The target is a bacteriocin immunity protein from Lactococcus sp. S-13.

Target sequence: MKEEFSMGIFSPSAANFNVGETALLEQLINLILNPETTKDERAALTTAKKALEQKTSVAKVVNDLLNELMLAAVGLKMSPEMKSFYSKLYNNRSALKALETGAAGSTLLFSLFG

Starting antibody Fv, numbered sequentially along each chain: VH: EVQLVQSGGGLVKPGGSLRLSCAASGITFIVLRMSWVRQAPGKGLEWVSVIYLGGYTFYADSVKGRFTISRDNSKNTLYLQMNSLRAEDTAVYYCARRYYDSESDSNSYYWGQGTLVTVSS VL: DIQMTQSPSSLSASVGDRVTITCRASQSIGSYLNWYQQKPGKAPKLLIYAASRLQSGVPSRFSGSGSETEFTLTISSLHPDDFATYYCQQYNSGRLYTFGQGTKVEIK

Structure prediction before any mutation:
């Protein structure tokens, strides 16, 4: 529909996502669709998904998402899936920043979420 | 709105080859995965292969080395090249696409009509 | 590889019966499970995704529950249109999706 059209993932440019970015995007969508994800968490995940779809760097997407999830989380209320996701991003945030979205960064993302 | 139209099936002898096609019509939004799923006569669904948005592919052990999934984004078409066919590959083959609608935050899974592949001496 | 095992393989039921189908994963898949309905000669139809979210247009007599390794599809009151084969399917990772072997619901 029209909303998907405005997100920029409907044409040949979508073919430019590497396997790591694709794995992260699918994980974001799975978490958005998870019934245990809270409203505030879902908003943060949706913002990250849109930024990734618009080819914002993974390092920036991860940094912003971790900050938003920290603000949104009650800590003790995260689902197991959300806790695992958060931990993977948090523990690897420096490596993802250093590697960018090149081959090594894509490999790391796929190892975490693939 | 999205329709998946399959073609390319038929009868083939063991050791032969076929290429299945699955063309999408209508507007394609976010397509997360494209898959081939097969169903032998009177049997359950068996996942065969997937190709990601980023082009990475995975295969069921039963078809690794013999089948190749690919896509042509300009034609909005998914392919399955099947080589070294065996009698146990006889099945109806479905293509399927996982679709995400961000307006309703919902999944959709569109399926083709199915294409019969018969491998027989 | 994540193995999905459904129980029972088949069942006979009457219109109005409550039907319960279970699905077990060989390892945790979180809530990343679909339920499909398939009628003879037709492609599968998605009923439930994310273990418990009802797909748009699916009657509310269908419900799903469970997480991690054990999942249940329930039909609260069986209708004539519900005689079909039901499949669970996991989508936990970028690895291969897998289906349960199916559960055929037949007229008693």
């Amino acid at each position: 529909m029209k909303e998907e059209f405005s997100m920029g993932i409907f044409s040949p440019s979508a073919a430019n996502f590497n396997v790591g970015e694709t794995a992260l995007l699918e994980q974001l969508i799975n978490l958005i669709l998870n019934p245990e994800t809270t409203k505030d968490e879902r908003a943060a995940l949706t913002t990250a998904k849109k930024a990734l779809e618009q080819k914002t760097s993974v390092a920036k997407v991860v940094n912003d998402l971790l900050n938003e999830l920290m603000l949104a989380a009650v800590g003790l209320k995260m689902s197991p899936e959300m806790k695992s996701f958060y931990s993977k991003l948090y523990n690897n945030r420096s490596a993802l920043k250093a590697l960018e979205t090149g081959a090594a960064g894509s490999t790391l993302l796929f190892s975490l979420f693939g | 709105e999205v329709q998946l139209v399959q073609s390319g099936g038929g009868l083939v002898k063991p050791g032969g080859s076929l290429r299945l096609s699955c063309a999408a019509s209508g507007i394609t939004f976010i397509v997360l995965r494209m898959s081939w799923v097969r169903q032998a006569p009177g049997k359950g669904l068996e996942w065969v292969s997937v190709i990601y948005l980023g082009g990475y592919t995975f295969y069921a052990d039963s078809v690794k080395g013999r089948f190749t999934i690919s896509r042509d984004n300009s034609k909005n078409t998914l392919y399955l090249q099947m080589n070294s066919l065996r009698a146990e590959d006889t099945a109806v083959y479905y293509c399927a696409r996982r679709y995400y609608d961000s307006e309703s935050d919902s999944n959709s899974y569109y399926w083709g009509q199915g294409t019969l592949v018969t491998v027989s001496s | 590889d994540i193995q999905m095992t459904q129980s029972p393989s088949s069942l006979s039921a009457s219109v109005g019966d409550r039907v319960t189908i279970t699905c077990r994963a060989s390892q945790s898949i979180g809530s990343y499970l679909n339920w499909y309905q398939q009628k003879p000669g037709k492609a599968p139809k998605l009923l439930i995704y994310a273990a418990s979210r009802l797909q748009s247009g699916v009657p509310s007599r269908f419900s799903g529950s469970g997480s991690e390794t054990e999942f249940t599809l329930t039909i609260s009151s069986l209708h004539p249109d519900d005689f079909a084969t039901y499949y669970c399917q996991q989508y936990n990772s970028g690895r291969l999706y897998t289906f349960g072997q199916g559960t055929k619901v037949e007229i008693k």

All structures and binding effects here are computed predictions that have not been tested in the laboratory.

## Heavy positions 32 and 52

What happens when heavy Leu32→Gln and heavy Tyr52→Gly are made together? In the starting design, our first parent, Leu32 in CDR-H1 rests against target Ile29, and Tyr52 in CDR-H2 lies against target Thr22.

The pair is predicted to be severely damaging, and the variant has no reliable binding pose. Glutamine makes a hydrophobic contact polar, while glycine removes an entire ring, so either could be responsible. The parent stays.

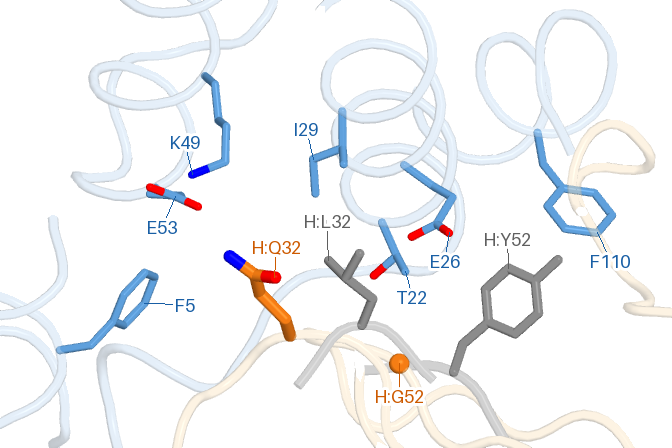
Heavy Leu32→Gln and Tyr52→Gly near target Thr22, Glu26 and Ile29, with old side chains gray, new ones orange and target residues blue. Dashes in these pictures mark polar contacts in a single prediction; the discussion ignores those that don't recur across predictions.

## Heavy 107 and light 53

How does the design respond to heavy Asn107→Tyr with light Arg53→Asn? Asn107 in CDR-H3 touches target Leu33. Arg53 in CDR-L2 hydrogen-bonds to the backbone of that leucine and leans on target Pro35.

This variant is predicted to be very harmful and is dropped. No dependable pose emerges. Tyrosine may crowd Leu33, or asparagine may be too short to replace arginine's hydrogen bond.

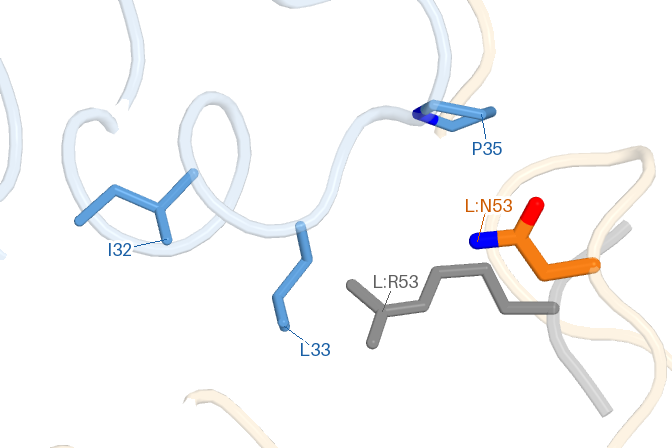
Light Arg53→Asn beside target Ile32, Leu33 and Pro35.

## Heavy position 109

Does heavy Tyr109→Phe make a difference? This CDR-H3 tyrosine has no lasting contact with the target.

The edit is predicted to be harmless, with no real gain, so the parent stays. Phenylalanine makes no steady contact either, which suggests that the hydroxyl matters little. Elsewhere, heavy Ile30 loses target Met7 and heavy Leu53 loses target Ala14, at no evident cost.

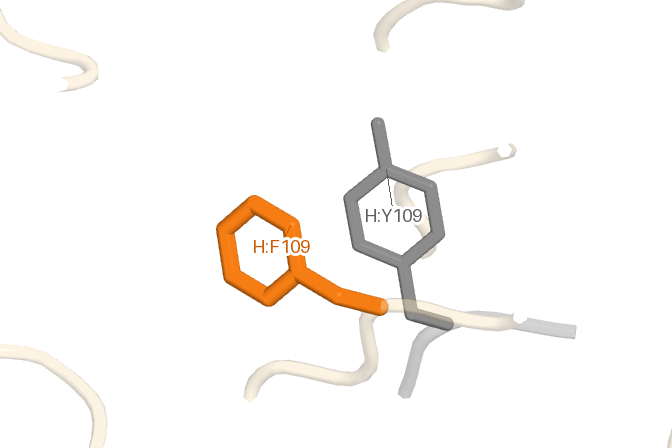
Heavy Tyr109→Phe, with no target residue close enough to draw.

## Heavy 102 and light 97

What follows from heavy Ser102→Asp with light Tyr97→Trp? Ser102 in CDR-H3 only grazes target Lys49, and Tyr97 in CDR-L3 has no steady target partner.

Together they are predicted to be helpful, and this variant becomes the parent. Asp102 forms a salt bridge with Lys49, though it also sits near the like charge of target Glu53. Trp97 brushes target Glu26. The pose shifts, bringing heavy Tyr52 against target Val19 and Phe110. The salt bridge is a plausible source of the gain, but neither edit is tested alone.

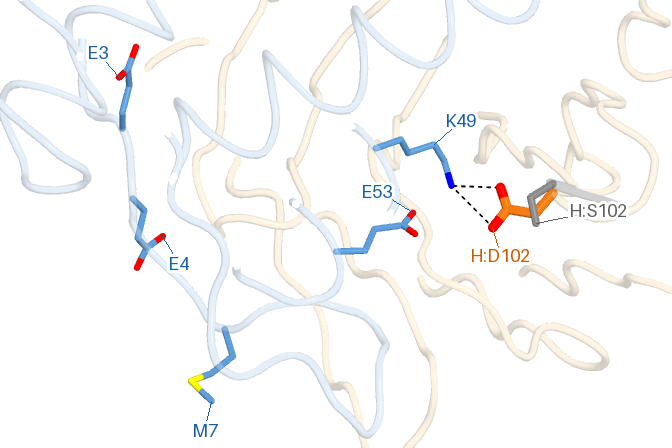
Heavy Ser102→Asp with target residues including Lys49 and Glu53.

## Light position 30

What does light Gly30→Phe do in CDR-L1? The glycine makes only glancing contact with target Glu81.

Adding the ring is predicted to be advantageous, and the edit is carried forward. Phe30 lies against target Pro80, Glu81 and Ser84, while the pose shifts and heavy Tyr52 loses target Phe110. The ring probably helps by covering helical surface that glycine leaves bare, and proline is a good partner for an aromatic face.

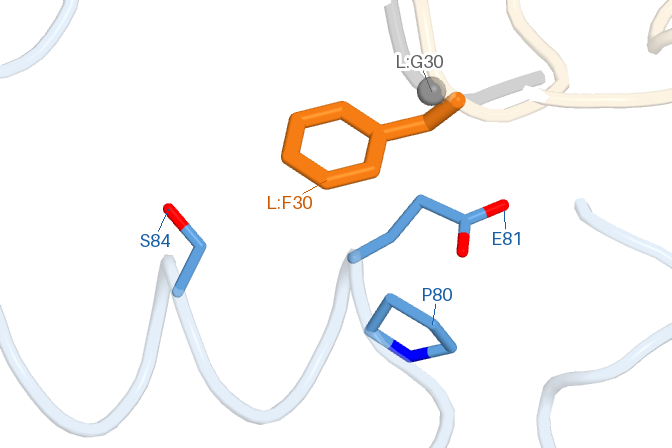
Light Gly30→Phe beside target Pro80, Glu81 and Ser84.

## Light positions 30 and 53

How does light Phe30→Ile fare alongside light Arg53→Asn? Phe30 covers target Pro80, Glu81 and Ser84, and Arg53 hydrogen-bonds to the backbone of target Leu33.

The combination is predicted to be highly damaging, with no trustworthy pose, and the parent is kept. Branched isoleucine may fit less well than a flat ring. However, both variants containing Asn53 lose their pose, which casts suspicion on that edit without isolating it.

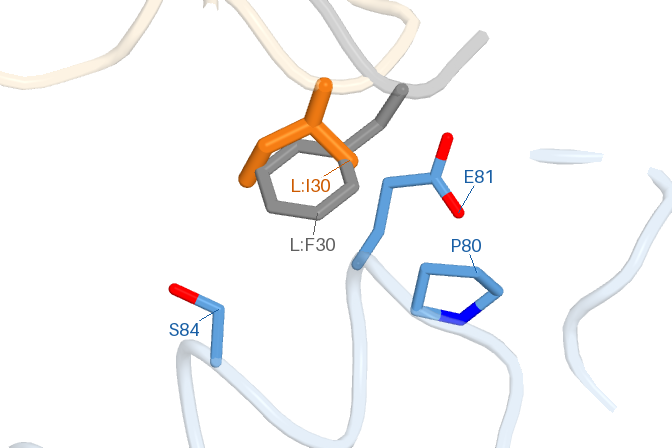
Light Phe30→Ile beside target Pro80, Glu81 and Ser84.

## Heavy positions 54 and 56

What comes of placing serines in CDR-H2 through heavy Gly54→Ser and heavy Tyr56→Ser? Gly54 skims target Phe17 and Thr22, while Tyr56 rests on target Val19.

The pair is predicted to be helpful and joins the parent. Ser54 fits against target Asn18 and Val19, and Ser56 keeps the Val19 contact. Small side chains may let the loop nestle where the target's own loop enters a helix, although the credit cannot be divided between the edits.

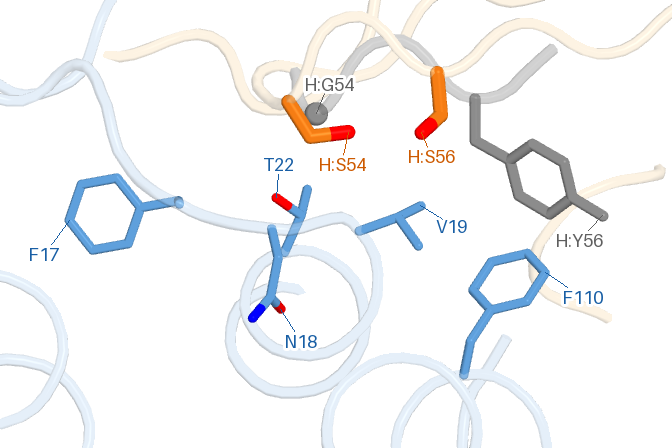
Heavy Gly54→Ser and Tyr56→Ser near target Phe17, Asn18, Val19 and Thr22.

## Heavy position 98

What is the effect of heavy Arg98→Asn? This CDR-H3 arginine donates a hydrogen bond to target Asn30.

On its own, the edit is predicted to be severely harmful, leaving no credible pose, and it is discarded. Asparagine can also form hydrogen bonds, but it probably lacks the reach. It also removes a positive charge near target Glu26.

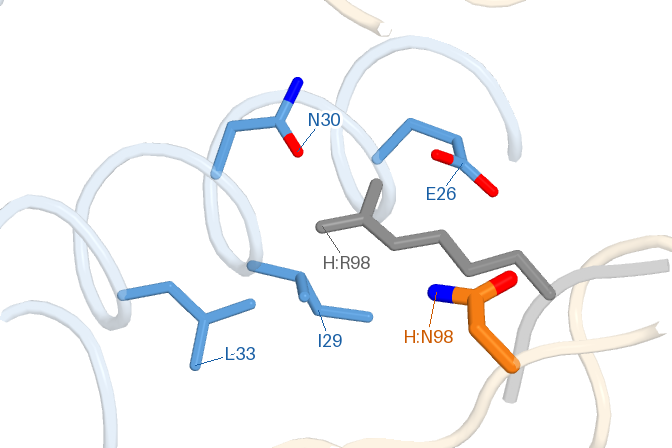
Heavy Arg98→Asn near target Glu26, Ile29, Asn30 and Leu33.

## Heavy 30 and light 94

Where do heavy Ile30→Leu and light Gly94→Tyr take the design? Ile30 in CDR-H1 just reaches target Gly8. Gly94 in CDR-L3 makes a backbone-to-backbone hydrogen bond with target Gly114.

The variant is predicted to be harmful, so the parent stands. Leu30 grazes target Glu53, and Tyr94 spreads over target Thr22, Ala23, Glu26, Phe110 and Gly114. Heavy Arg98 gains a salt bridge with Glu26, but the backbone bond at light 94 is gone. That loss may outweigh the added packing, though Leu30 could contribute.

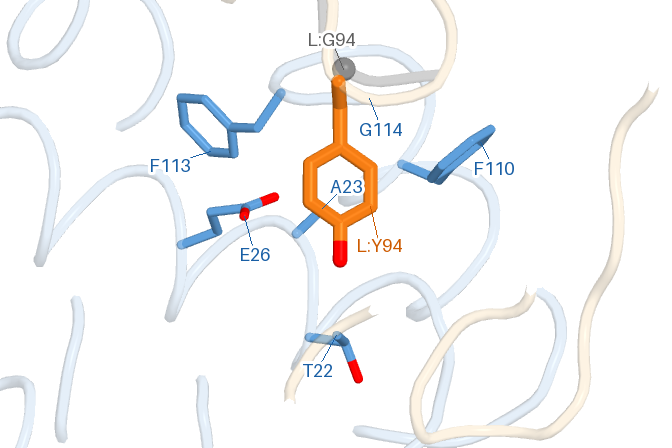
Light Gly94→Tyr among target Thr22, Ala23, Glu26, Phe110 and Gly114.

## Heavy 57 and light 94

What if light Gly94→Tyr is paired with heavy Thr57→Ile? Thr57 in CDR-H2 has no persistent target contact, while Gly94 bonds to the backbone of target Gly114.

This pairing is predicted to be damaging and is not kept. Ile57 finds no steady partner, Tyr94 again trades the backbone bond for packing, and heavy Tyr52 loses target Val19. Either edit could account for the decline.

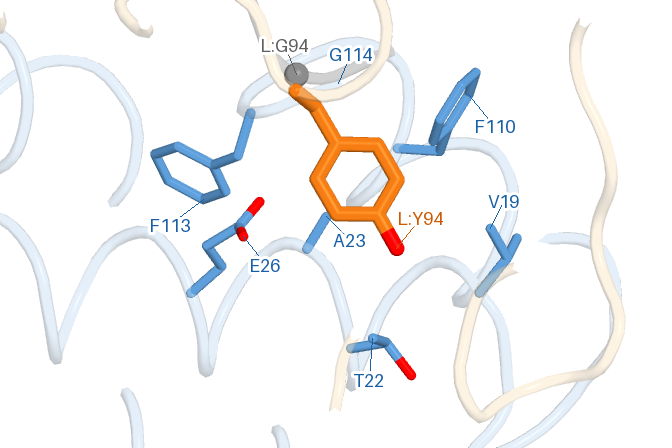
Light Gly94→Tyr with target residues including Val19, Thr22, Glu26 and Gly114.

## Heavy position 102

How does heavy Asp102→Tyr play out? The aspartate pairs with target Lys49, touches target Lys50 and lies close to the like-charged target Glu53.

The swap is predicted to be very damaging, with no convincing pose, so Asp102 stays. Tyrosine removes the possible repulsion but also the salt bridge. Because the starting design holds a pose with serine here, the ring's bulk probably adds to the harm.

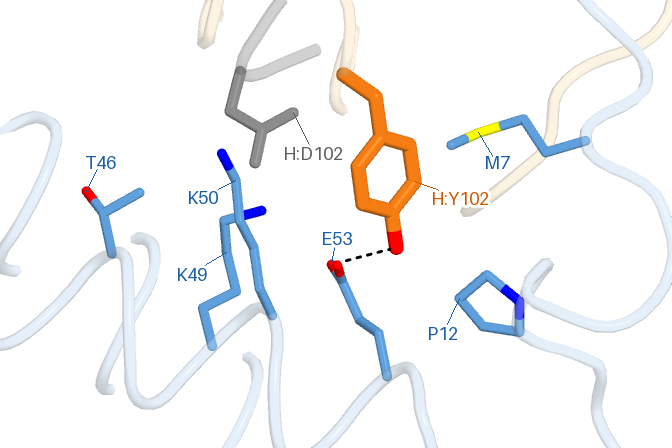
Heavy Asp102→Tyr near target Lys49, Lys50 and Glu53.

## Heavy position 107

What does heavy Asn107→Glu change? The asparagine sits against target Leu33.

Glutamate is predicted to be harmful and is left behind. It still touches Leu33, so the contacts alone do not explain the result. One possibility is the cost of partly burying a charge against a hydrophobic side chain.

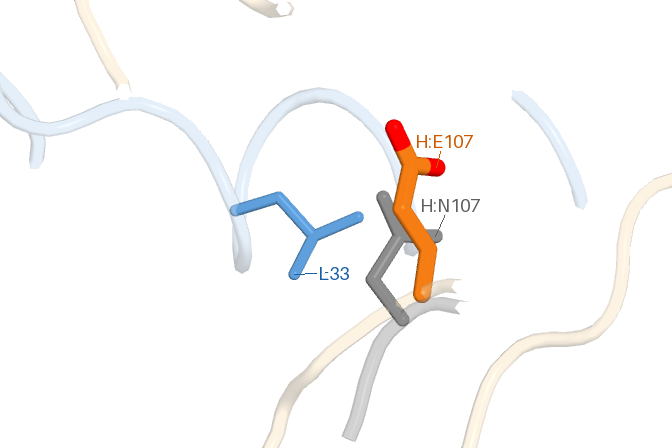
Heavy Asn107→Glu beside target Leu33.

## Light positions 92 and 94

How do light Asn92→Lys and light Gly94→Tyr behave together in CDR-L3? Asn92 has no stable target contact, and Gly94 supplies the backbone bond to target Gly114.

They are predicted to be damaging, and the parent is unchanged. Lys92 gains no steady partner, Tyr94 packs broadly without the backbone bond, and heavy Leu32 and Tyr52 both lose target Thr22. The recurring tyrosine is the natural suspect, though it is never tested alone.

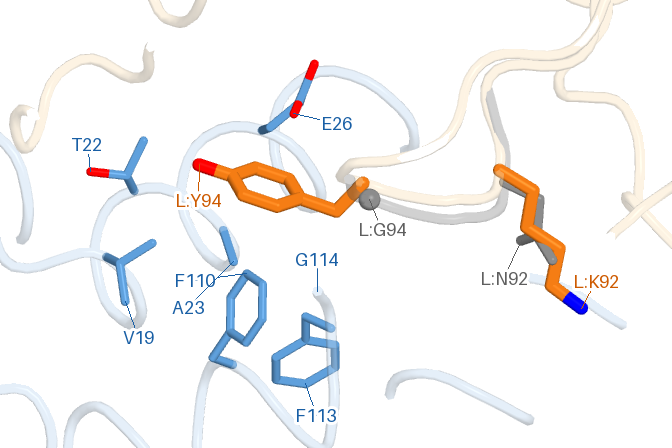
Light Gly94→Tyr and Asn92→Lys, with target residues including Thr22, Glu26 and Gly114.

## Heavy 33 and light 94

What results from heavy Arg33→Thr with light Gly94→Tyr? Arg33 in CDR-H1 forms a salt bridge with target Glu26, and Gly94 holds the backbone of target Gly114.

This variant is predicted to be severely harmful and is set aside. Thr33 hardly reaches Glu26, while Tyr94 touches target Ala23, Glu26, Phe113 and Gly114. Heavy Leu32 loses target Thr22 and Leu25, and heavy Ser54 loses target Val19. The decline is larger than in the other Tyr94 variants, which points to the missing salt bridge.

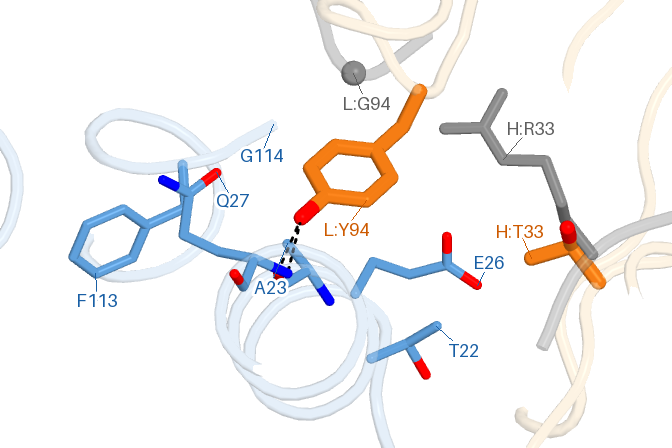
Light Gly94→Tyr and heavy Arg33→Thr near target Ala23, Glu26, Phe113 and Gly114.

## Heavy position 57

What does heavy Thr57→Ile do by itself? The threonine has no regular contact with the target.

Even alone it is predicted to be harmful, so its earlier pairing cannot be blamed solely on Tyr94. Ile57 makes no steady contact either. Light Ser93 gains hydrogen bonds to target Gln27 and Phe113, while light Ser31 loses its backbone bond to target Glu81 and light Arg95 loses target Phe110. The effect seems indirect, and the contacts offer no clear cause. The parent stays.

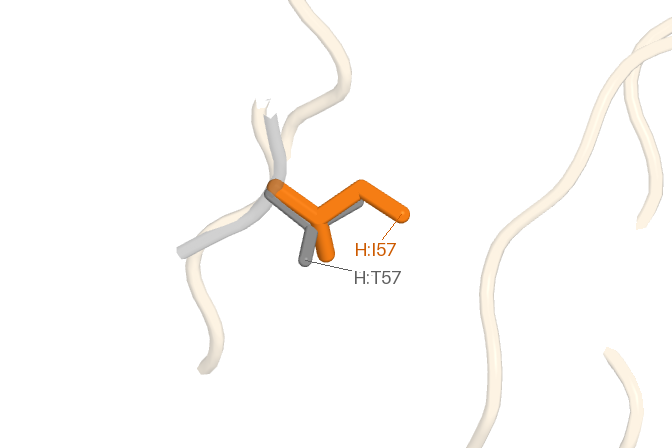
Heavy Thr57→Ile, with no target residue near enough to show.

## What the target wants

The best design carries heavy Gly54→Ser, Tyr56→Ser and Ser102→Asp with light Gly30→Phe and Tyr97→Trp. It is predicted to bind far better than the starting design, with moderate confidence in the modeled interface.

Final sequence: VH: EVQLVQSGGGLVKPGGSLRLSCAASGITFIVLRMSWVRQAPGKGLEWVSVIYLSGSTFYADSVKGRFTISRDNSKNTLYLQMNSLRAEDTAVYYCARRYYDDESDSNSYYWGQGTLVTVSS VL: DIQMTQSPSSLSASVGDRVTITCRASQSIFSYLNWYQQKPGKAPKLLIYAASRLQSGVPSRFSGSGSETEFTLTISSLHPDDFATYYCQQYNSGRLWTFGQGTKVEIK

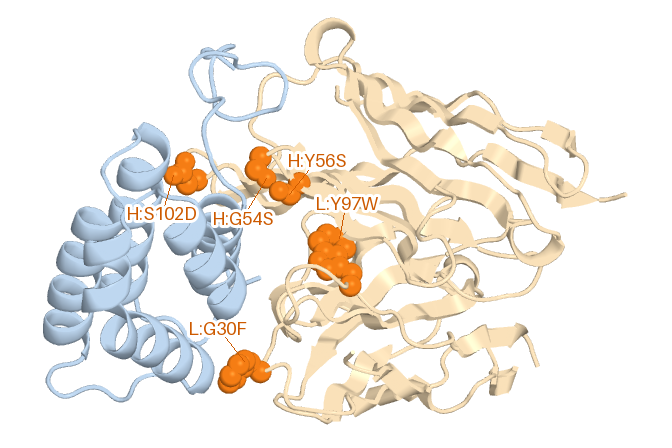
The final complex, with the target pale blue, the binder pale orange and side chains that differ from the start as orange spheres.

The predictions favor long, positive side chains at heavy 33 and 98, facing target Glu26 and Asn30, and a compact acid at heavy 102 beside target Lys49. They also favor an aromatic ring at light 30 over target Pro80, Glu81 and Ser84.

Evidence from paired edits supports serines at heavy 54 and 56 near target Val19, arginine at light 53 for the backbone of target Leu33, and glycine at light 94 for that of target Gly114. It also supports keeping the packing of heavy Leu32 and Tyr52 around target Thr22.

The predictions argue against shortening those arginines, putting tyrosine at heavy 102, placing glutamate at heavy 107, or introducing isoleucine at heavy 57. They also caution against trading a backbone hydrogen bond for broader packing, since no variant with tyrosine at light 94 matches its parent.